# Designing a minibinder against a GSU2403 family protein

The target is a GSU2403 family nucleotidyltransferase fold protein from Actinomycetes.

Target sequence: MISPEYVQARAVLLDALEGLGAHRDAVVLVGAQAVYLHAGTADFATAPTTTDADLALIPEMLADEPAVVDAMRKAGFVPGTQPGRWLGSGEIAVDLMAPEALCGGSSKHRSARLQPPHGDTMTARRTLGLEAAVVDNELRVISALDSTDSRSFDIKVAGPGALLVSKVIKVAERREAPHRLKP

Starting binder sequence: MRDRFKELIKIVRKEFNEAIEEIERKLPRNSDFSPEEKRRIFEQLERLREKGNKGLEKIEEAFERRRRR

In silico complex, binder last:
Amino acid sequence: MISPEYVQARAVLLDALEGLGAHRDAVVLVGAQAVYLHAGTADFATAPTTTDADLALIPEMLADEPAVVDAMRKAGFVPGTQPGRWLGSGEIAVDLMAPEALCGGSSKHRSARLQPPHGDTMTARRTLGLEAAVVDNELRVISALDSTDSRSFDIKVAGPGALLVSKVIKVAERREAPHRLKP
Amino acid sequence: MRDRFKELIKIVRKEFNEAIEEIERKLPRNSDFSPEEKRRIFEQLERLREKGNKGLEKIEEAFERRRRR
């Protein structure tokens, strides 16, 4: 049984993909929704109740217009508290991220520096660990989970190995976070 | 019980390193990136390999430290 929260999270992802238009060729789905797509529907019964959508951008594949920020705003998203975090329906986030190897910026800046017209600092977050996903991906159909929503799109989805790489790097970055060990 | 956690970390480390290596093998054949971009991506993948392995070592060391006391 797919949770209502995940159905809504998928709908918000589709809102972003619809709004991105020609930019869809430049995105790779990563993170939890990519994992669930590989794992199948049976695993959704144990999934967290909230699942933000995570999209890696391939900057050189972005369309020349409109600016990504304009596309996101027209799709109904508002910027969150950090670069690349876009809040949609129900305040569900879509995170736009750029691999450090493919964008400008400094190690102290969270904003990805992208080519014009995508230079707005809210466009995307510079993120470590996404390089594997922009290499290791395949086109998959992403469809709504609500039977009344007929939307579907072909987008790149990171392969399982690339998702593992990004997850291990996330864990490595959080080494200062408190842990409670379990037997 | 301790052996299960250590075995899990060993499996994750193996799969992580294999994933990096497979992706590095795919990179030269990728037609979407310029040679300079491929070089930058490869260099970053090597940094990710080092960072990931170090992170996994630290997790294992933290687990061992708690168990020794």

All structures and binding outcomes here are computed, not measured.

Trial 1. With glycine in place of the binder's Ala19 and phenylalanine in place of its Arg66, predicted binding drops. Ala19 rests against the target's Gly161, while Arg66 has no lasting partner. The variant cannot be placed reliably on the target, so its new contacts are unknown. Glycine removes a methyl group and tends to loosen helices, making it a plausible culprit. The starting design remains the incumbent.

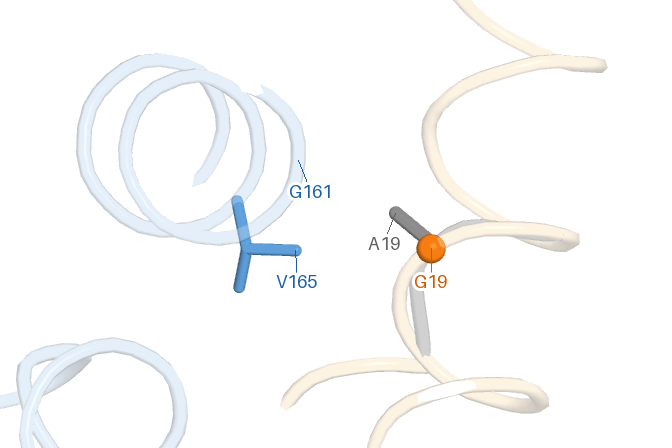
Glycine in place of Ala19 near target Gly161 and Val165, with the old side chain gray, the new one orange and target residues blue. Here and below, any dashes link polar atoms that lie close in one sampled model; only those that persist from model to model count as bonds in the text.

Trial 2. Carrying leucine in place of Gln44, the binder is expected to attach much less firmly. Gln44 hydrogen-bonds to the target's Glu100 and lies against its Glu131. The leucine variant has no dependable docked structure, but a purely hydrophobic side chain probably suits these acidic neighbors poorly. Gln44 stays.

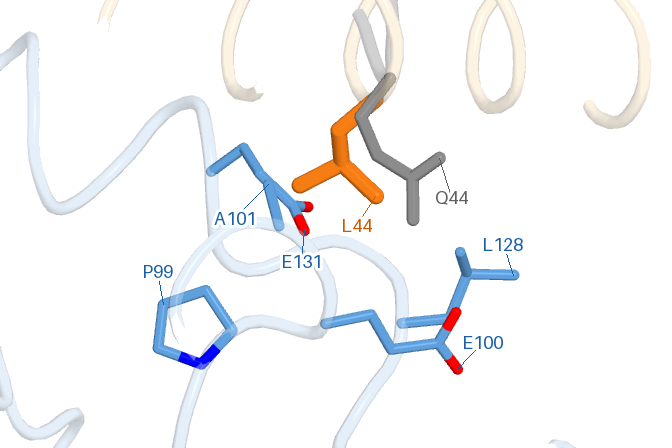
Leucine in place of Gln44, overlaid on the earlier design's pose, with target Glu100, Ala101 and Glu131.

Trial 3. Glycine in place of Ala19, together with asparagine in place of Arg66, reduces predicted affinity. Again the binder's placement is uncertain. Very different residues at position 66 give the same result, which points toward the shared glycine and loss of the methyl against the target's Gly161, without proving it. Neither mutation is kept.

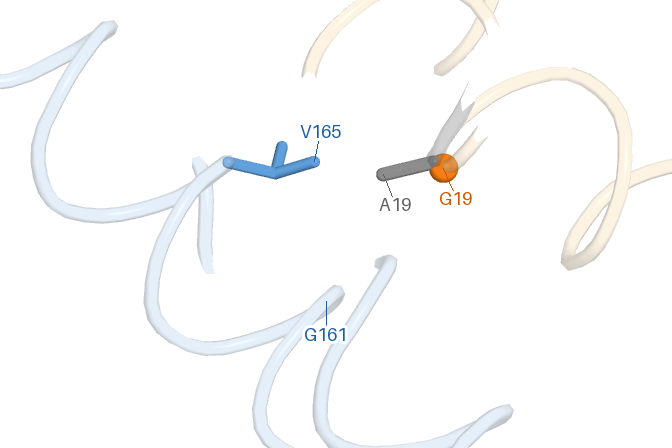
Glycine in place of Ala19, with target Gly161 and Val165.

Trial 4. The variant with alanine in place of Glu15 and glutamine in place of Leu48 is modelled as a greatly improved binder. Position 15 only grazes the target's Leu164, before and after. Leu48 lies against target Leu128, Gly129 and Ile169; glutamine keeps Gly129 and Ile169 and adds a hydrogen bond to Glu131. The binder's Ile41 also reaches Glu131, while its Gln44 loses the bond to Glu100. An amide that satisfies a carboxylate beside a hydrophobic patch is an attractive explanation, but helix-friendly alanine may contribute too. This becomes the incumbent.

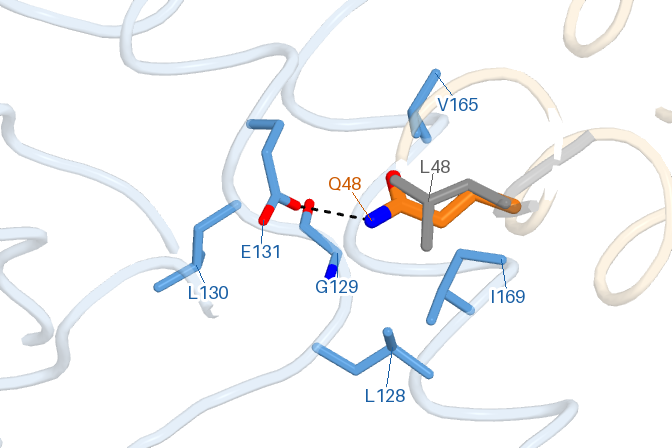
Glutamine in place of Leu48, with target Leu128, Gly129, Glu131 and Ile169.

Trial 5. Against the incumbent, phenylalanine in place of Leu27 ranks far lower for predicted binding. Leu27 only skims the target's Val135. The ring makes fuller contact, and the binder's Gln44 regains its bond to target Glu100, so the contacts do not explain the drop. Leucine stays.

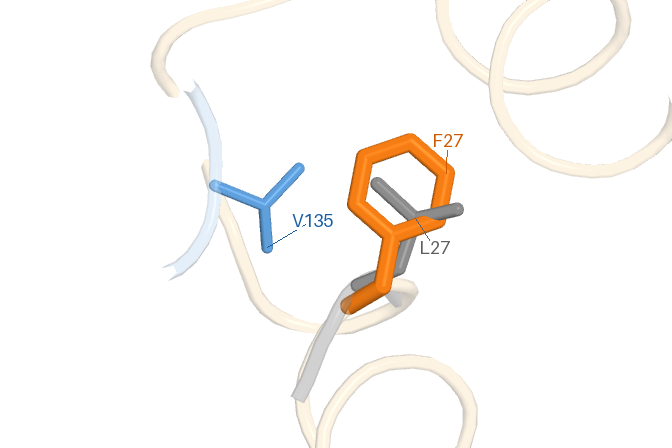
Phenylalanine in place of Leu27, with target Val135.

Trial 6. With isoleucine in place of Phe33 and lysine in place of Arg66, computed binding holds about steady. Phe33, in the loop between the binder's helices, covers target Ile58, Leu102 and Val134; isoleucine reaches only Val134. Position 66 stays clear of the target. New contacts from the binder's Leu27, Asp32 and Glu37 may offset this and other losses along its second helix. The incumbent stands.

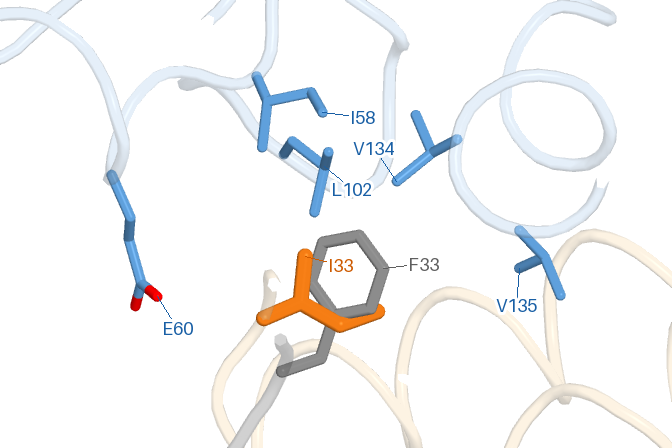
Isoleucine in place of Phe33, with target Ile58, Leu102 and Val134.

Trial 7. Carrying glycine in place of Ala62, the binder is predicted to attach about as firmly. A faint contact with the target's Arg175 disappears, suggesting that it contributes little. The mutation is not adopted.

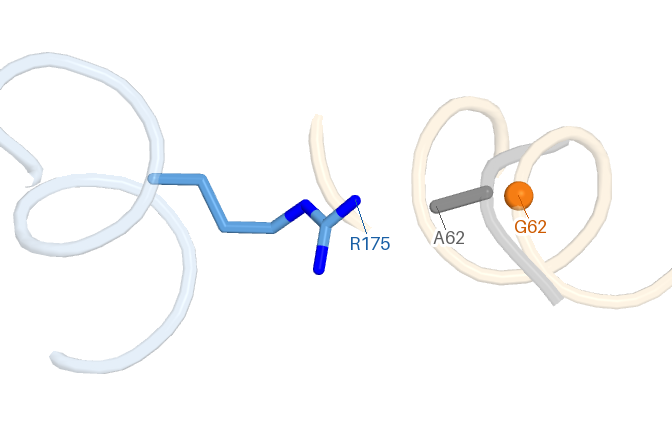
Glycine in place of Ala62, with target Arg175.

Trial 8. Arginine in place of both Lys26 and Leu56 sharply reduces predicted affinity. Arg26 preserves the lysine's salt bridge to the target's Asp136, whereas Arg56 gives up the leucine's contact with target Val168. Losing that hydrophobic contact seems the likelier cause, though neither mutation is isolated. Both are discarded.

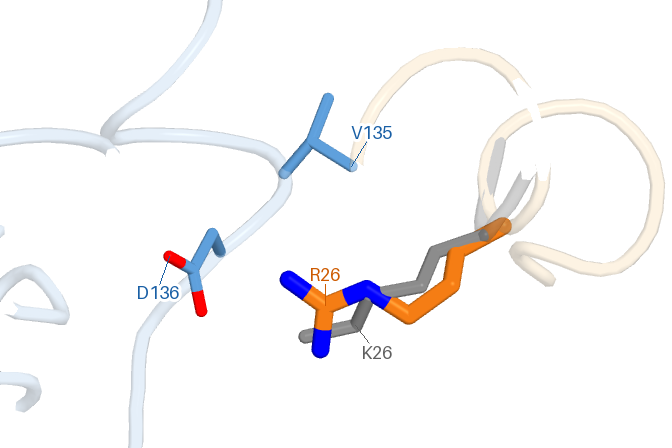
Arginine in place of Lys26, with target Val135 and Asp136.

Trial 9. The variant with glutamine in place of Gly52 and valine in place of Arg66 is modelled as a weaker binder. Gln52 presses against target Val168 and Ile169, which glycine only brushes, and position 66 remains out of contact. However, the binder's Gln48 shifts from target Gly129 toward Leu128 and loses its hydrogen bond to Glu131. Extra bulk at 52 may disturb this neighbor one helical turn away. The incumbent is unchanged.

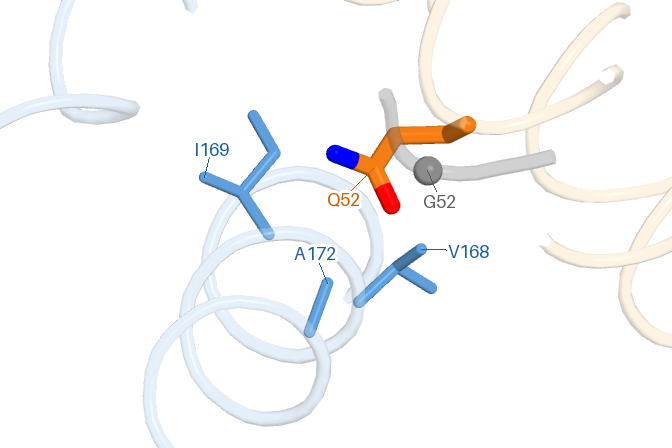
Glutamine in place of Gly52, with target Val168, Ile169 and Ala172.

Trial 10. Histidine in place of Lys26 ranks far below the incumbent for predicted binding. The salt bridge to the target's Asp136 vanishes, and the binder's Ile23 loses target Ala162. Histidine is shorter and mostly uncharged at neutral pH, so this single mutation suggests that reach and positive charge matter here. Lysine stays.

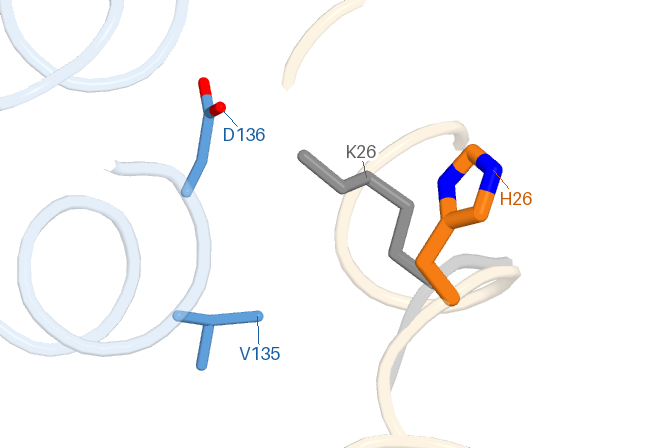
Histidine in place of Lys26, with target Val135 and Asp136.

Trial 11. With glutamate in place of Ala19 and methionine in place of Phe33, modelled binding falls steeply. Glu19 keeps the contact with target Gly161, reaches Val165 and hydrogen-bonds to the Ala162 backbone, but brings negative charge close to Asp136. Met33 retains target Leu102 and Val134 but loses Ile58, and the binder's Ile23 and Leu45 also shed contacts. Repulsion and crowding at 19 are plausible causes, although methionine may share the blame. Neither is kept.

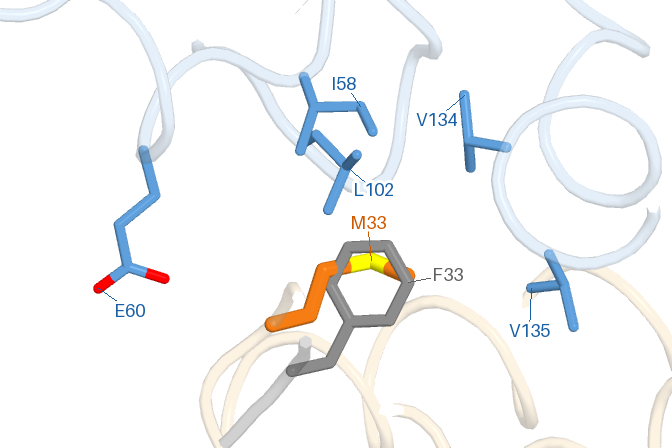
Methionine in place of Phe33, with target Ile58, Leu102 and Val134.

Trial 12. Carrying tyrosine in place of Leu27 and threonine in place of Lys58, the binder is expected to attach far less firmly. Tyr27 makes closer contact with target Val135, and Thr58 grazes target Arg175 where lysine has no stable contact. These gains do not account for the result, but the parallel with trial 5 suggests that position 27 tolerates aromatic rings poorly. The incumbent stands.

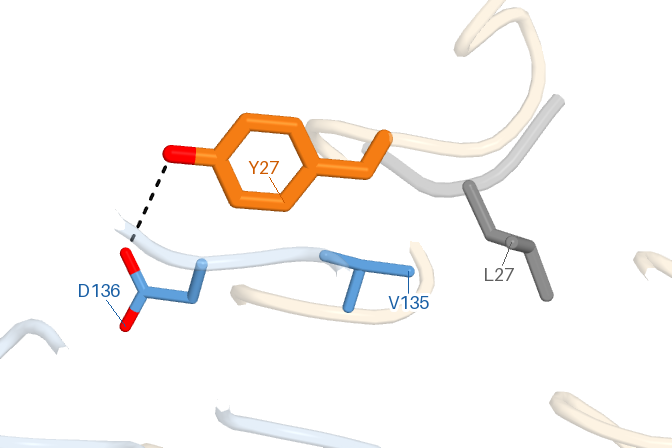
Tyrosine in place of Leu27, with target Val135 and Asp136.

Trial 13. Methionine in place of Ala15, combined with arginine in place of Ile20, greatly reduces computed affinity. Met15 gains a fuller contact with target Leu164, but Arg20 largely lets go of Val165, and the binder's Lys51 loses target Glu173. Putting a charge where isoleucine meets a hydrophobic surface probably costs more than methionine can return. Both are discarded.

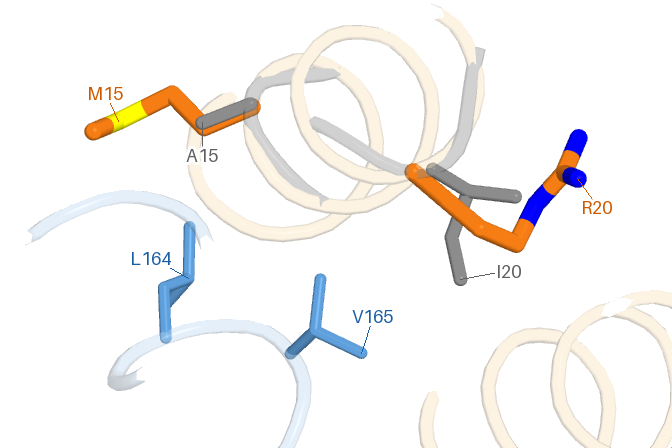
Methionine in place of Ala15 and arginine in place of Ile20, with target Leu164 and Val165.

Trial 14. The variant with serine in place of Gln44 is modelled as an improved binder. Gln44 touches target Ala101 and Glu131; serine keeps only Glu131. The binder's Phe33 gains target Glu60 and its Gln48 trades Gly129 for Leu128, while its Ile41 and Leu45 leave Glu131. A small polar residue may let the binder settle better beside the acidic groups, consistent with leucine's poor showing in trial 2. This becomes the incumbent.

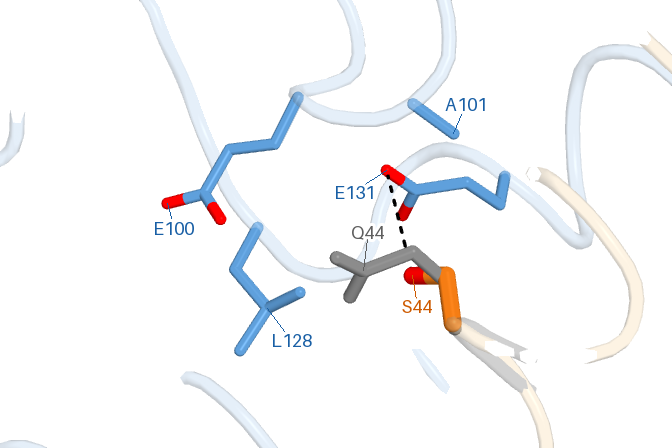
Serine in place of Gln44, with target Glu100, Ala101 and Glu131.

Trial 15. Tyrosine in place of Phe33, with glutamate in place of Lys58, ranks about level with the incumbent for predicted binding. Tyr33 keeps target Ile58, Leu102 and Val134, loses Glu60 and adds a hydrogen bond to the Val134 backbone. Binder position 58 only brushes target Arg175 with either charge. The new bond may simply repay the cost of taking a hydroxyl out of water. Neither mutation is adopted.

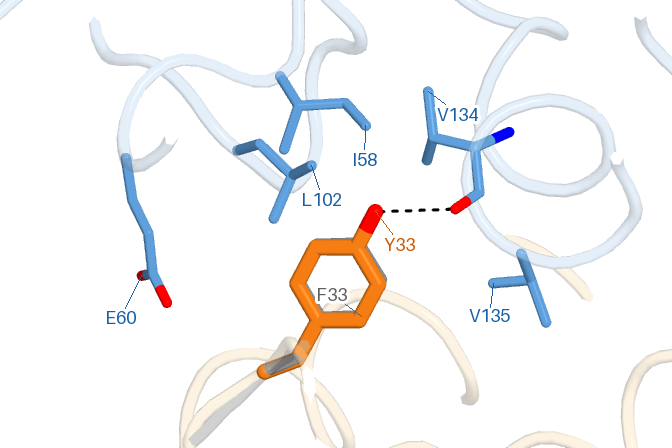
Tyrosine in place of Phe33, with target Ile58, Glu60, Leu102 and Val134.

Trial 16. With valine in place of Ile20 and isoleucine in place of Lys51, predicted binding is essentially unchanged. The shorter valine just reaches target Val165. Lys51 lies along target Leu128, Ile169 and Ala172 and forms a salt bridge with Glu176; isoleucine keeps only Ile169. The binder's Leu27 gains contact with target Val135, but it is unclear why the losses cost so little. The incumbent stays.

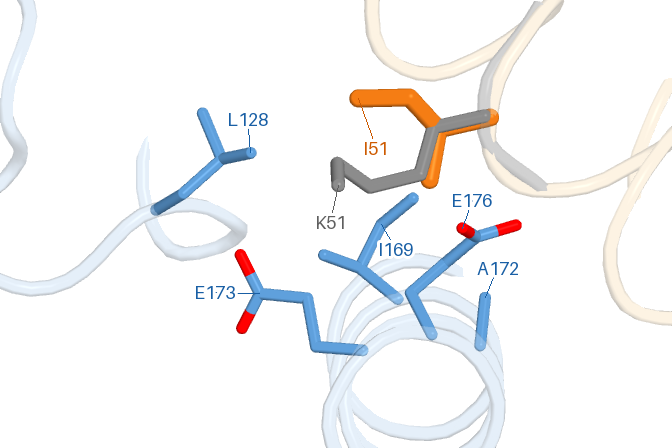
Isoleucine in place of Lys51, with target Leu128, Ile169, Ala172 and Glu176.

Trial 17. Carrying only isoleucine in place of Lys51, the binder is expected to attach about as firmly as the incumbent. Again only the contact with target Ile169 survives. The salt bridge to Glu176 therefore looks dispensable, perhaps because water competes for it, and valine at 20 in trial 16 appears roughly neutral too. Lysine is retained.

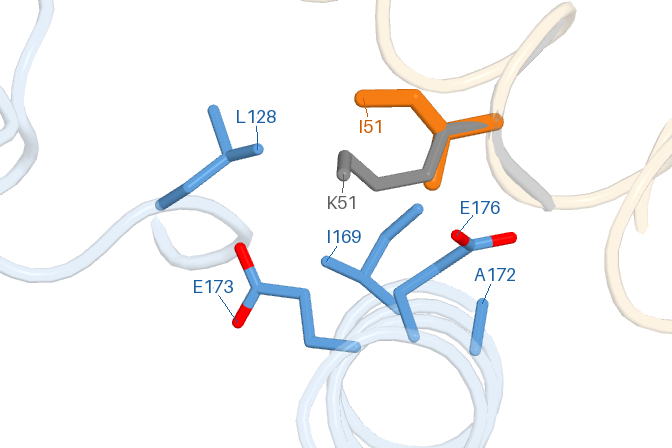
Isoleucine in place of Lys51 as a single mutation, with target Leu128, Ile169, Ala172 and Glu176.

The best design overall is the incumbent from trial 14, with alanine in place of Glu15, serine in place of Gln44 and glutamine in place of Leu48. It is predicted to bind far better than the start, with a confidently modelled interface.

Final binder sequence: MRDRFKELIKIVRKAFNEAIEEIERKLPRNSDFSPEEKRRIFESLERQREKGNKGLEKIEEAFERRRRR

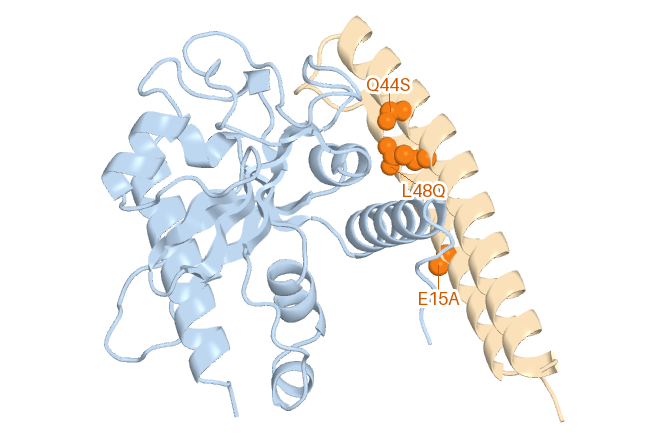
The final complex, with the target pale blue, the binder pale orange and side chains that differ from the start as orange spheres.

For this target, the predictions favor a hydrophobic face with well-placed polar partners. The binder's Phe16, Ile20 and Leu56 cover target Val165 and Val168, while its Ile23, Ile41 and Leu45 meet target Ala132, Val135, Ala162 and Leu102. Several of these are never varied, so their value is inferred from the structure. Binder Phe33 covers the patch around target Val134, where tyrosine or isoleucine also seems acceptable. The clearest single-mutation evidence favors lysine at binder position 26 for target Asp136, leucine at 27 and small, polar serine at 44. Glutamine at 48, bonded to target Glu131, is favored jointly with alanine at 15, while positions 51 and 62 look forgiving.

The predictions argue against histidine at binder position 26, aromatic rings at 27 and leucine at 44. On the weaker evidence of paired mutations, they also favor keeping alanine at 19 and glycine at 52, and avoiding arginine at 20 and 56.